# Fitting an antibody to a charged face of Xaa-Pro dipeptidase

How does a binder grip a surface where lysines and arginines mingle with acidic side chains, exposed aromatic rings and glycine-rich loops? Each charge it covers gives up water and needs something in return, while rings and bare backbone call for a close fit. This site on Xaa-Pro dipeptidase poses both problems at once.

The target sequence, possibly a single domain of the enzyme, is: MEFRTIKEDGQVQEEIKKSRFICHAKRVYSEEEARDFITAIKKEHYKATHNCSAFIIGERSEIKRTSDDGEPSGTAGVPMLGVLENHNLTNVCVVVTRYFGGIKLGAGGLIRAYAGSVALAVKEIGIIEIKEQAGIAIQMSYAQYQEYSNFLKEHGLMELDTNFTDQVDTMIYVDKEEKETIKAALVEFFNGKVTLTDQGLREVEVPVNLV

The starting antibody Fv is: VH: DVQLQESGPSLVKPSQTLSLTCSVTGDTDSFVSWSWIRKFPGNRLEYMGYVDPEDRTFYNPSLKSRISITRDTSKNQYYLDLNSVTTEDTATYYCANSKLDYWGQGTLVTVSA VL: DIVLTQSPATLSVTPGNSVSLSCRASQSIGKLLHWYQQKSHESPRLLIKYANDLESGIPSRFSGSGSGTDFTLSINSVETEDFGMYFCQQSDEYPYTFGGGTKLEIK

A model of the two together, with the target as the first chain:
């Protein structure tokens, strides 16, 4: 499962024309989770004028929902969703709480405020990419192990879970796309005298730099 | 806590405008958007619309061409106008806060010749 | 518009017995469903908000459950003051809509 989402749950706030806007952001993996989060924010901010929301669920972004929660149609939820889409995010729910502060914003001002609030949250929280890595278990002799660090250094890899018995048992994780290439490189480095076992996939989070 | 009270005529003739006032007292700083709801004979409730602090409104599409909701915050009063009424507009009219947890006592308006 | 269907339309019960009232939404509304009681000549009174949160001042014999499209209001050991109309209401999208009501009456 490879996708982009927010680095962690969090919130930010700002004041625009005396109105206070609070963007709450959470990773979610189902519509039920997203709706539970929206409900929790609405309960916490019961007295807020509006608690508008947008969420995207799924590896293919197959579920997208918005709510203007009493703001004029198209001024809150859609602009908020647009920010999530522009960053290619999924499995995320944002809720922007507005406390009216006495100065009107107009329709254009609302669009900019809601989109800006989500954009601020994404900027301050950060984005990660979920990537899959393949595990390779390696059995080698002690003589081979003496040379193994040269292989690791050459390929920018790190050994994990190394055990010393009558042989050396160790593990590496590589990008899924590089698995067969690295396996071939190991066989060549050890002149065909090495035992390799696929250990399946794991997910890792890789930061995405925002410009 | 807020207190809401509807006022206005109890009898309106067909084709005229039904006009009601909602007067709000108490914690008016915590509640800034106000709704109108009506209950027909036969116990059917209909959400009519709201007004927010920017004078923005939502009107139920079933009423859009006939309904107007306005406010005078200096008096803490909110107004409902329903134009071109018929006997099918006979109902008890309520005002409420936007979350519908505080309701007025309701006022029965009969539309009859 | 989101249609809320309440059942049964009328429920006759002997005081002391327990009852359940049903509300079904035409689409998922999460937990954005609220329950009201309305007695003769009174305005609606909020009982339960957000499917299962009991409003302050409401007796603990009232409870709510459900999520998505199917919701239930339960009254344990019905008392004579509980007879009247019960309405569900959704707040997921405008216009807010109400169910047709369930009349709770003495058997």
């Amino acid at each position: 499962m490879e996708f982009r989402t927010i680095k962690e749950d969090g919130q930010v706030q700002e004041e625009i024309k005396k109105s206070r806007f609070i963007c709450h952001a959470k990773r979610v993996y189902s519509e039920e989770e997203a709706r539970d989060f929206i409900t929790a924010i609405k309960k916490e901010h019961y007295k807020a004028t509006h608690n508008c929301s947008a969420f995207i669920i799924g590896e293919r972004s197959e579920i997208k929902r918005t709510s203007d929660d009493g703001e004029p149609s198209g001024t809150a939820g859609v602009p908020m969703l647009g920010v999530l889409e522009n960053h290619n995010l999924t499995n995320v729910c944002v809720v922007v709480t507005r406390y009216f502060g006495g100065i009107k914003l107009g329709a254009g001002g609302l669009i900019r405020a809601y989109a800006g609030s989500v954009a601020l949250a994404v900027k301050e929280i950060g984005i990660i990419e979920i990537k899959e890595q393949a595990g390779i278990a390696i059995q080698m002799s002690y003589a081979q192990y003496q040379e193994y660090s040269n292989f690791l250094k050459e390929h920018g890899l790190m050994e994990l879970d190394t055990n010393f018995t009558d042989q050396v048992d160790t593990m590496i994780y590589v990008d899924k796309e590089e698995k067969e290439t690295i396996k071939a490189a190991l066989v060549e480095f050890f002149n065909g005298k090495v035992t390799l076992t696929d250990q399946g996939l794991r997910e890792v989070e890789v930061p995405v730099n925002l410009v | 806590d807020v207190q809401l009270q509807e006022s206005g005529p109890s009898l309106v003739k067909p084709s005229q405008t039904l006009s009601l006032t909602c007067s709000v007292t108490g914690d008016t700083d915590s509640f800034v958007s106000w709704s109108w709801i009506r209950k027909f004979p036969g116990n059917r409730l209909e959400y009519m619309g709201y007004v927010d602090p920017e004078d923005r409104t939502f009107y139920n599409p079933s009423l859009k061409s006939r309904i107007s909701i306005t406010r005078d915050t200096s008096k803490n009063q909110y107004y409902l106008d329903l134009n071109s009424v018929t006997t099918e507009d006979t109902a008890t009219y309520y005002c409420a806060n936007s979350k519908l947890d505080y309701w007025g006592q309701g006022t029965l308006v009969t539309v009859s010749a | 518009d989101i249609v809320l269907t309440q059942s049964p339309a009328t429920l006759s019960v002997t005081p002391g017995n327990s009852v359940s009232l049903s509300c079904r939404a035409s689409q998922s509304i999460g937990k954005l469903l609220h329950w009201y009681q309305q007695k003769s000549h009174e305005s609606p009174r909020l009982l339960i908000k957000y499917a299962n949160d009991l409003e302050s001042g409401i007796p603990s014999r009232f409870s709510g459950s459900g999520s998505g499209t199917d919701f239930t209001l339960s009254i344990n050991s019905v008392e004579t003051e509980d007879f009247g109309m019960y309405f569900c209401q959704q707040s997921d999208e405008y216009p807010y809509t109400f169910g047709g009501g369930t009349k709770l009456e003495i058997k």

Residues are numbered sequentially along each chain. Every structure and every change in binding described here is computed, not measured. Each trial edits the incumbent, the best design so far, and is compared with it.

## The heavy-chain loops and their light-chain neighbours

What happens with heavy-chain Ser30Met + Pro53Thr? Predicted affinity falls sharply. Ser30, in CDR-H1, rests against target Lys47, which the longer methionine only grazes. In CDR-H2, threonine keeps proline's contact with target Phe100 but lacks the ring that restrains the backbone. Poorer packing or a looser loop could be responsible, and the paired edits cannot be separated.

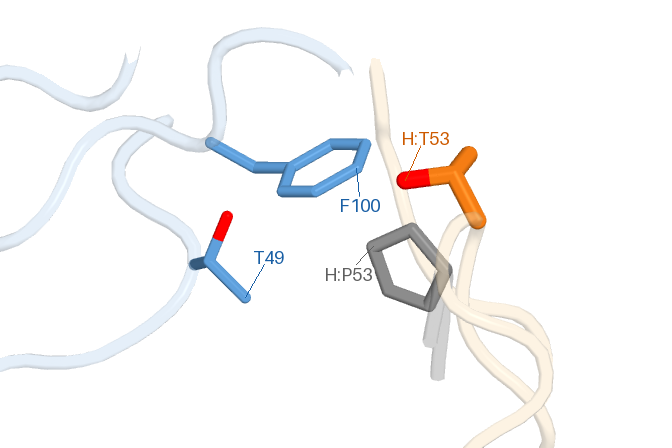
Heavy-chain Pro53Thr beside target Thr49 and Phe100, with the old side chain in gray, the new one in orange and target residues in blue. Here and below, any dashes link polar atoms that lie close in one sampled model; the description keeps to bonds found in a majority of the models.

How does heavy-chain Arg56Val + light-chain Asp92Gln fare? It ranks worse. Valine, like arginine, lies against target Pro72. In CDR-L3, however, Asp92 forms a salt bridge with target Arg35, and neutral glutamine hardly reaches that residue. The lost charge pair is a plausible cause, though not an isolated one, and gains elsewhere, including a bridge from heavy-chain Asp52 to target Arg98, do not make up the difference.

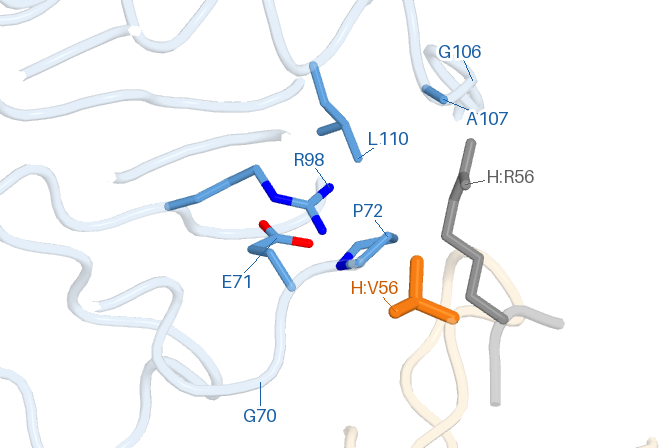
Heavy-chain Arg56Val among target residues including Glu71, Pro72 and Arg98.

What about heavy-chain Asp27Gln, in CDR-H1? Predicted affinity increases, and this design becomes the incumbent. Neither side chain has a steady contact with the target, so the effect appears indirect. Heavy-chain Asp29 gains a salt bridge to target Lys47, heavy-chain Phe31 settles against target Gly102, and light-chain Lys31 pairs with target Asp36. Meanwhile, heavy-chain Glu54 and Asp55 lose polar links to target Leu105 and Lys104, respectively. Removing a charge may let the loop sit differently.

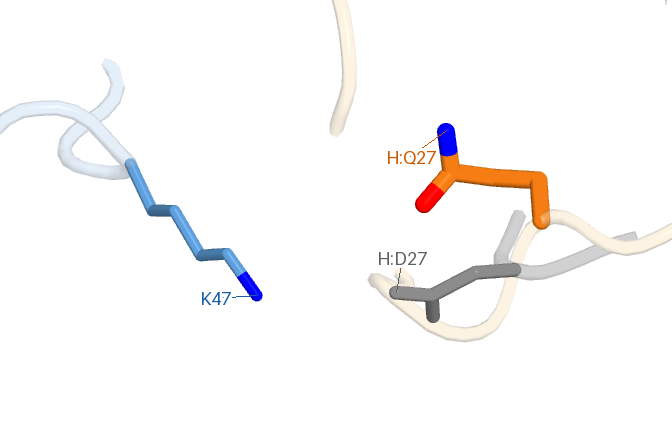
Heavy-chain Asp27Gln, shown with target Lys47.

## The light chain along the target helix

What does light-chain Lys31Tyr + Asp92Pro do? Computed binding goes down steeply, and no reliable pose emerges. In the incumbent, Lys31 pairs with target Asp36 and Asp92 with target Arg35, complementing adjacent opposite charges on the helix. Neither replacement is charged, and proline also constrains the backbone, but the blame cannot be divided between them.

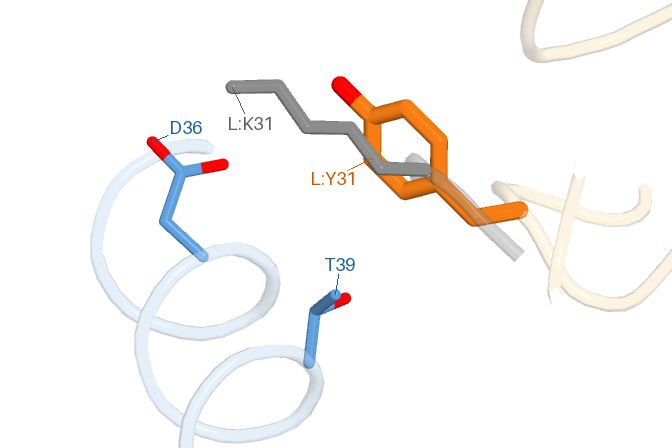
Light-chain Lys31Tyr near target Asp36 and Thr39.

And light-chain Tyr94Lys, in CDR-L3? Predicted affinity is lower. Tyrosine only brushes target Gly70. Lysine brushes both Gly70 and Asp69 without forming a salt bridge. Elsewhere, the bridge from light-chain Lys31 to target Asp36 disappears, as does some packing around target Tyr46. Placing a positive charge near an acid evidently does not guarantee a useful pair.

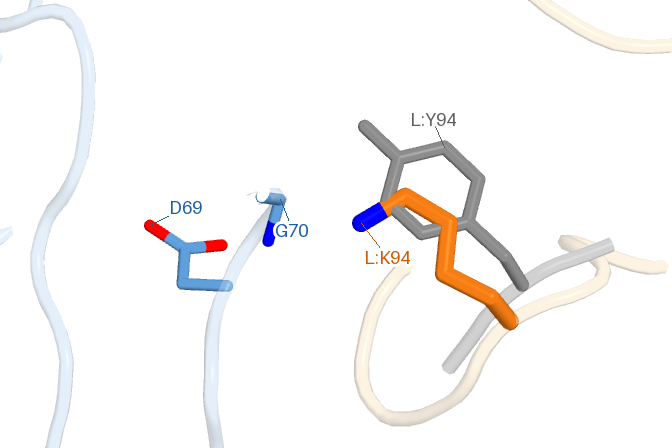
Light-chain Tyr94Lys beside target Asp69 and Gly70.

What follows from light-chain Asp53Glu, which lengthens a CDR-L2 side chain by one carbon? The design ranks far worse. Aspartate lies against target Lys43, and glutamate keeps that contact while adding a salt bridge. Yet heavy-chain Asp101 loses its hydrogen bond and packing with target Tyr46, and light-chain Tyr50 leaves target Lys42. Despite some new CDR-H2 contacts, the bridge seems to come at the expense of the surrounding fit.

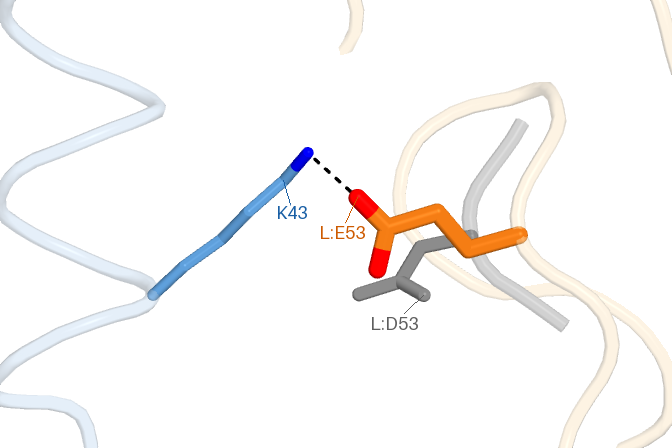
Light-chain Asp53Glu next to target Lys43.

What comes of light-chain Gly30Trp, in CDR-L1? Predicted affinity is essentially unchanged, so the incumbent stays. Glycine scarcely meets target Arg35, whereas tryptophan spreads across target Glu31, Glu32 and Arg35. Light-chain Asn52 also gains a hydrogen bond to target Lys43. Against this, heavy-chain Asp29 loses its bridge to target Lys47 and heavy-chain Tyr50 its hydrogen bond to the target Gly70 backbone. Gains and losses may simply cancel.

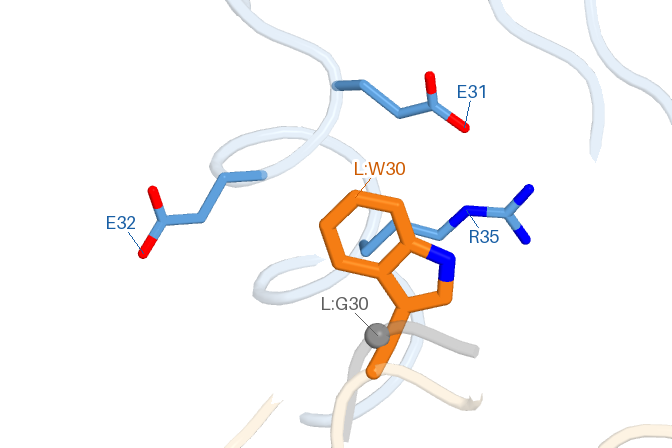
Light-chain Gly30Trp with target Glu31, Glu32 and Arg35.

## Around target Tyr46 and Arg35

How does the interface respond to heavy-chain Lys99Arg, in CDR-H3? Predicted affinity decreases. Both side chains lie against target Tyr46, and arginine adds a hydrogen bond to its backbone. But neighbouring heavy-chain Asp101 loses its hold on that tyrosine, and the light-chain Lys31 salt bridge goes too. The broader guanidinium group may crowd out a useful partner.

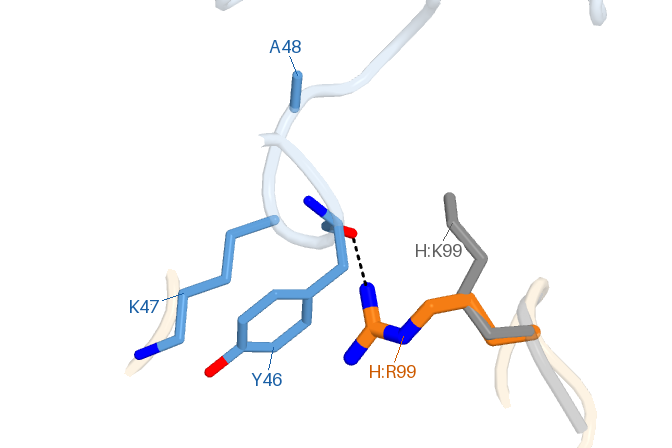
Heavy-chain Lys99Arg beside target Tyr46, Lys47 and Ala48.

What would you expect from light-chain Tyr50Glu? Predicted affinity falls a long way. This CDR-L2 tyrosine nestles against target Thr39, Lys42, Lys43 and Tyr46, while the glutamate variant has no dependable pose. An acid might seem suited to lysines, but their long hydrocarbon stems also offer a surface for a ring, which glutamate probably cannot cover.

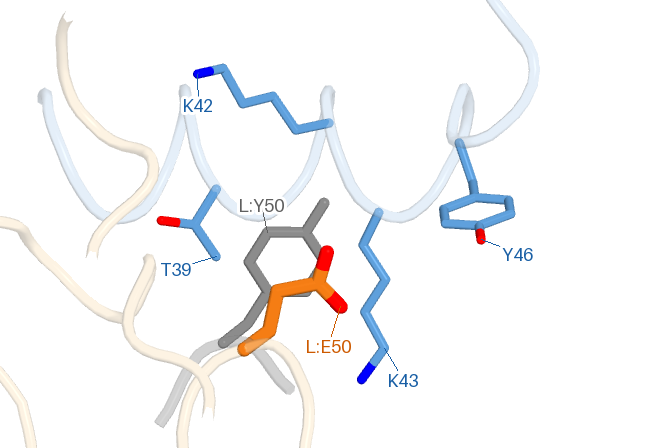
Light-chain Tyr50Glu facing target Thr39, Lys42, Lys43 and Tyr46.

Where does light-chain Asp92Ala lead? Computed binding goes down heavily, and the complex cannot be placed with confidence. Alanine removes the carboxylate that pairs with target Arg35. Because this edit stands alone, it shows that losing Asp92 is enough to harm the prediction, and suggests that the same loss contributed to the earlier glutamine and proline results.

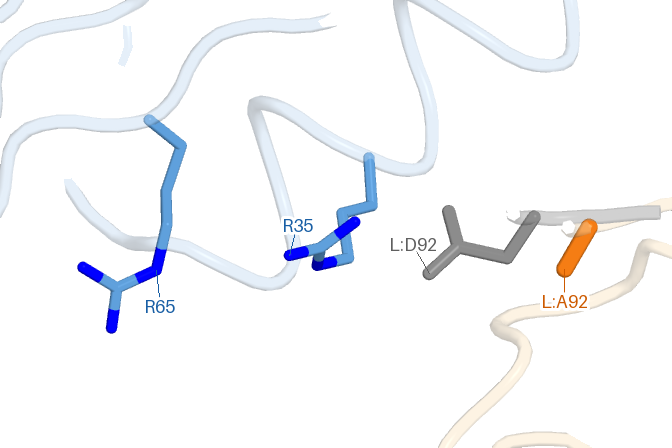
Light-chain Asp92Ala with target Arg35 and Arg65.

What about light-chain Ile29Asn, in CDR-L1? It ranks about the same and is not carried forward. Both side chains make only glancing contact with target Arg35. Exchanging a hydrophobic group for a polar one apparently matters little at this margin of the interface.

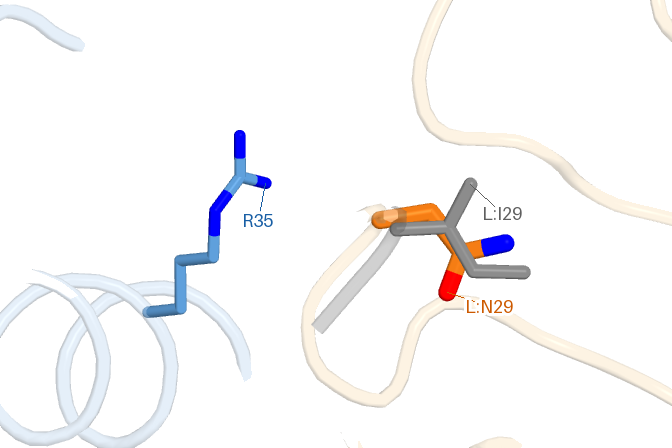
Light-chain Ile29Asn near target Arg35.

How does light-chain Tyr50Val compare? Predicted affinity is much lower, with no trustworthy pose. Valine is hydrophobic but too short to span tyrosine's patch from target Thr39 to Tyr46. Taken with the glutamate result, this suggests that the position needs a broad ring, for which neither charge nor a small greasy group substitutes.

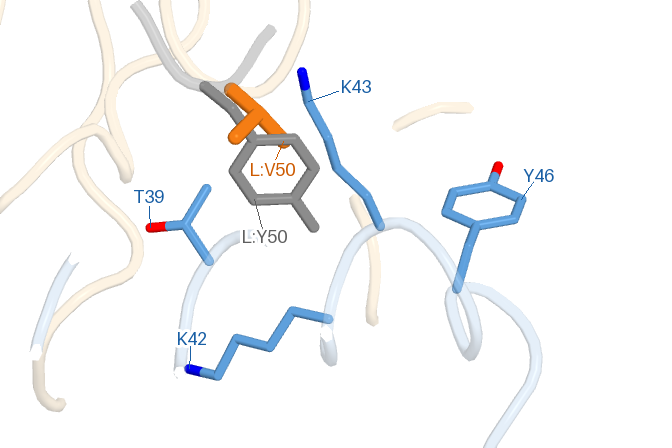
Light-chain Tyr50Val opposite target Thr39, Lys42, Lys43 and Tyr46.

## The target's Gly70 loop and the helix flank

What does heavy-chain Phe58Ile bring to CDR-H2? Predicted affinity rises, making this the new incumbent. Phenylalanine has no consistent target contact, whereas isoleucine fits against target Gly70. Glycine leaves its backbone exposed, and a compact, branched side chain may approach it more easily. Heavy-chain Asp55 also regains its bridge to target Lys104, and heavy-chain Lys99 hydrogen-bonds to the backbone of target Ala48.

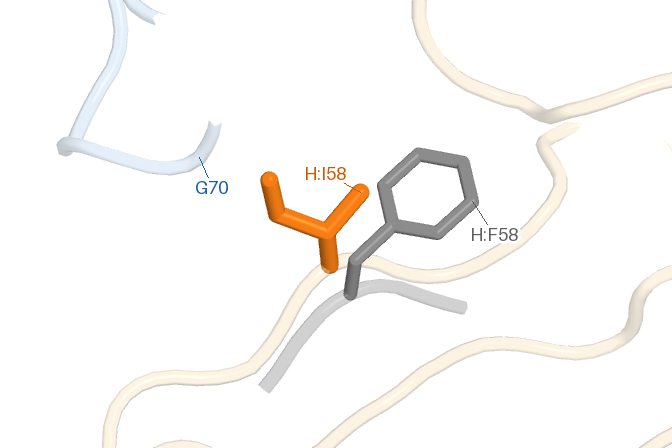
Heavy-chain Phe58Ile beside target Gly70.

And light-chain Gly30Ile + Asp92Gly? The design ranks far worse and yields no convincing pose. Isoleucine adds bulk where Gly30 just skims target Arg35, while the new glycine removes the acid that pairs with that arginine. Since position 30 tolerated tryptophan and Asp92Ala was damaging alone, the missing acid is the likelier cause, although isoleucine is not tested separately.

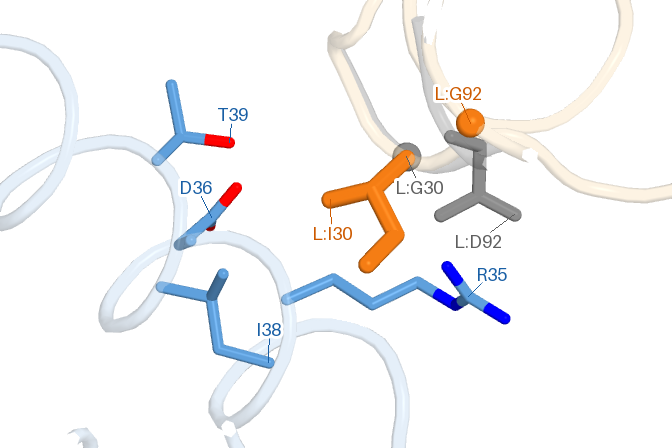
Light-chain Gly30Ile + Asp92Gly laid onto the incumbent's pose, with target Arg35, Asp36, Ile38 and Thr39.

What results from heavy-chain Arg56His + light-chain Asp53Trp? Computed binding goes up, and both edits enter the incumbent. Histidine keeps the contact with target Pro72, giving up arginine's salt bridge to target Glu71 but also its close approach to the like-charged target Arg98. Tryptophan gives up the bridge that Asp53 makes to target Lys43 in the preceding design, and instead lies across Lys43 and Tyr46. Heavy-chain Lys99 gains a hydrogen bond to the target Tyr46 backbone, though heavy-chain Asp52 now sits near the like-charged target Glu71. Reduced repulsion and broader packing are both plausible reasons, and neither edit can take the credit alone.

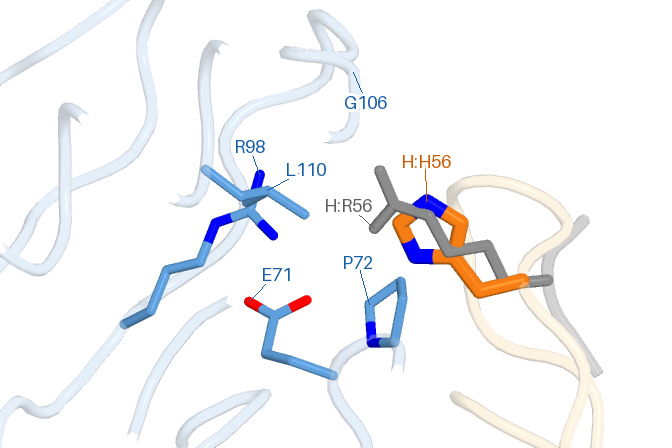
Heavy-chain Arg56His among target residues including Glu71, Pro72 and Arg98.

What changes with heavy-chain Ile58Val? Predicted affinity holds about level, and isoleucine stays. Valine, one carbon smaller, touches target Gly70 only lightly. The closeness of that contact therefore seems not to be the whole reason for isoleucine's advantage over phenylalanine, and being compact and branched may matter more.

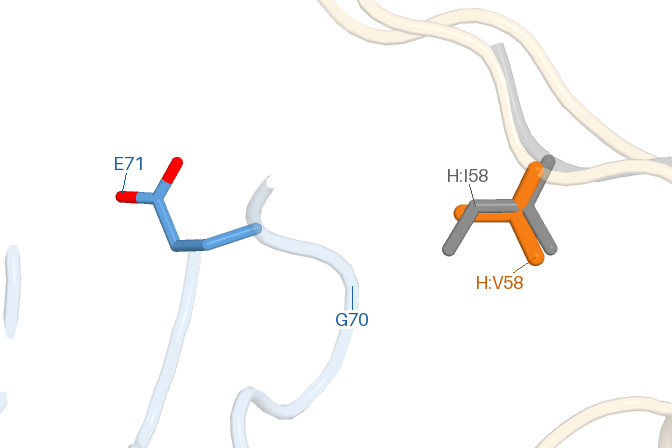
Heavy-chain Ile58Val near target Gly70 and Glu71.

## What the target asks of a binder

The best design overall carries heavy-chain Asp27Gln + Arg56His + Phe58Ile with light-chain Asp53Trp. It ranks far better than the start, and its interface is predicted with confidence.

Its sequence is: VH: DVQLQESGPSLVKPSQTLSLTCSVTGQTDSFVSWSWIRKFPGNRLEYMGYVDPEDHTIYNPSLKSRISITRDTSKNQYYLDLNSVTTEDTATYYCANSKLDYWGQGTLVTVSA VL: DIVLTQSPATLSVTPGNSVSLSCRASQSIGKLLHWYQQKSHESPRLLIKYANWLESGIPSRFSGSGSGTDFTLSINSVETEDFGMYFCQQSDEYPYTFGGGTKLEIK

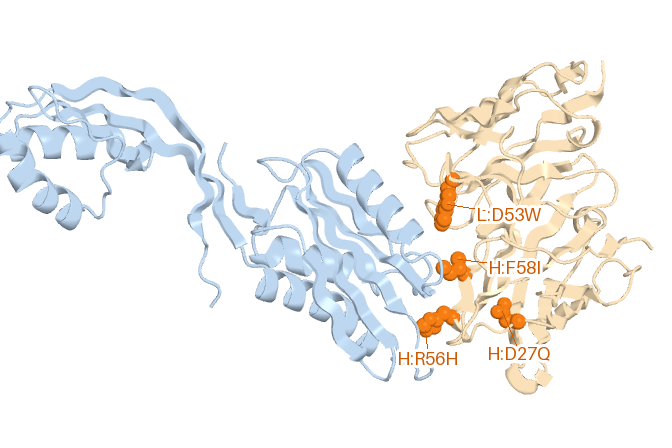
The whole final complex, with the target in pale blue, the binder in pale orange and side chains that differ from the start as orange spheres.

The predictions most clearly favor keeping two light-chain residues. Asp92 supplies an acid for target Arg35, and also reaches target Arg65 in the final model. Tyr50 supplies a ring for the patch formed by target Thr39, Lys42, Lys43 and Tyr46. Light-chain Trp53 extends that aromatic cover, although its support, like that of heavy-chain His56 against target Pro72, comes from a paired edit.

On the heavy chain, the predictions favor Lys99 and Asp101 together at target Tyr46, a compact branched side chain at 58 beside target Gly70, and neutral glutamine over aspartate at 27. The final model also sets heavy-chain Phe31 and Pro53 against target Phe100, and pairs heavy-chain Asp29, Glu54 and Asp55 with target Lys47, Arg98 and Lys104, respectively, though none of these is tested alone.

The predictions argue against removing the light-chain acid at 92 or the ring at 50, placing lysine at light-chain 94, and adding a polar link that displaces its neighbours. Above all, they favor designs that keep target Arg35 paired and target Tyr46 well enclosed.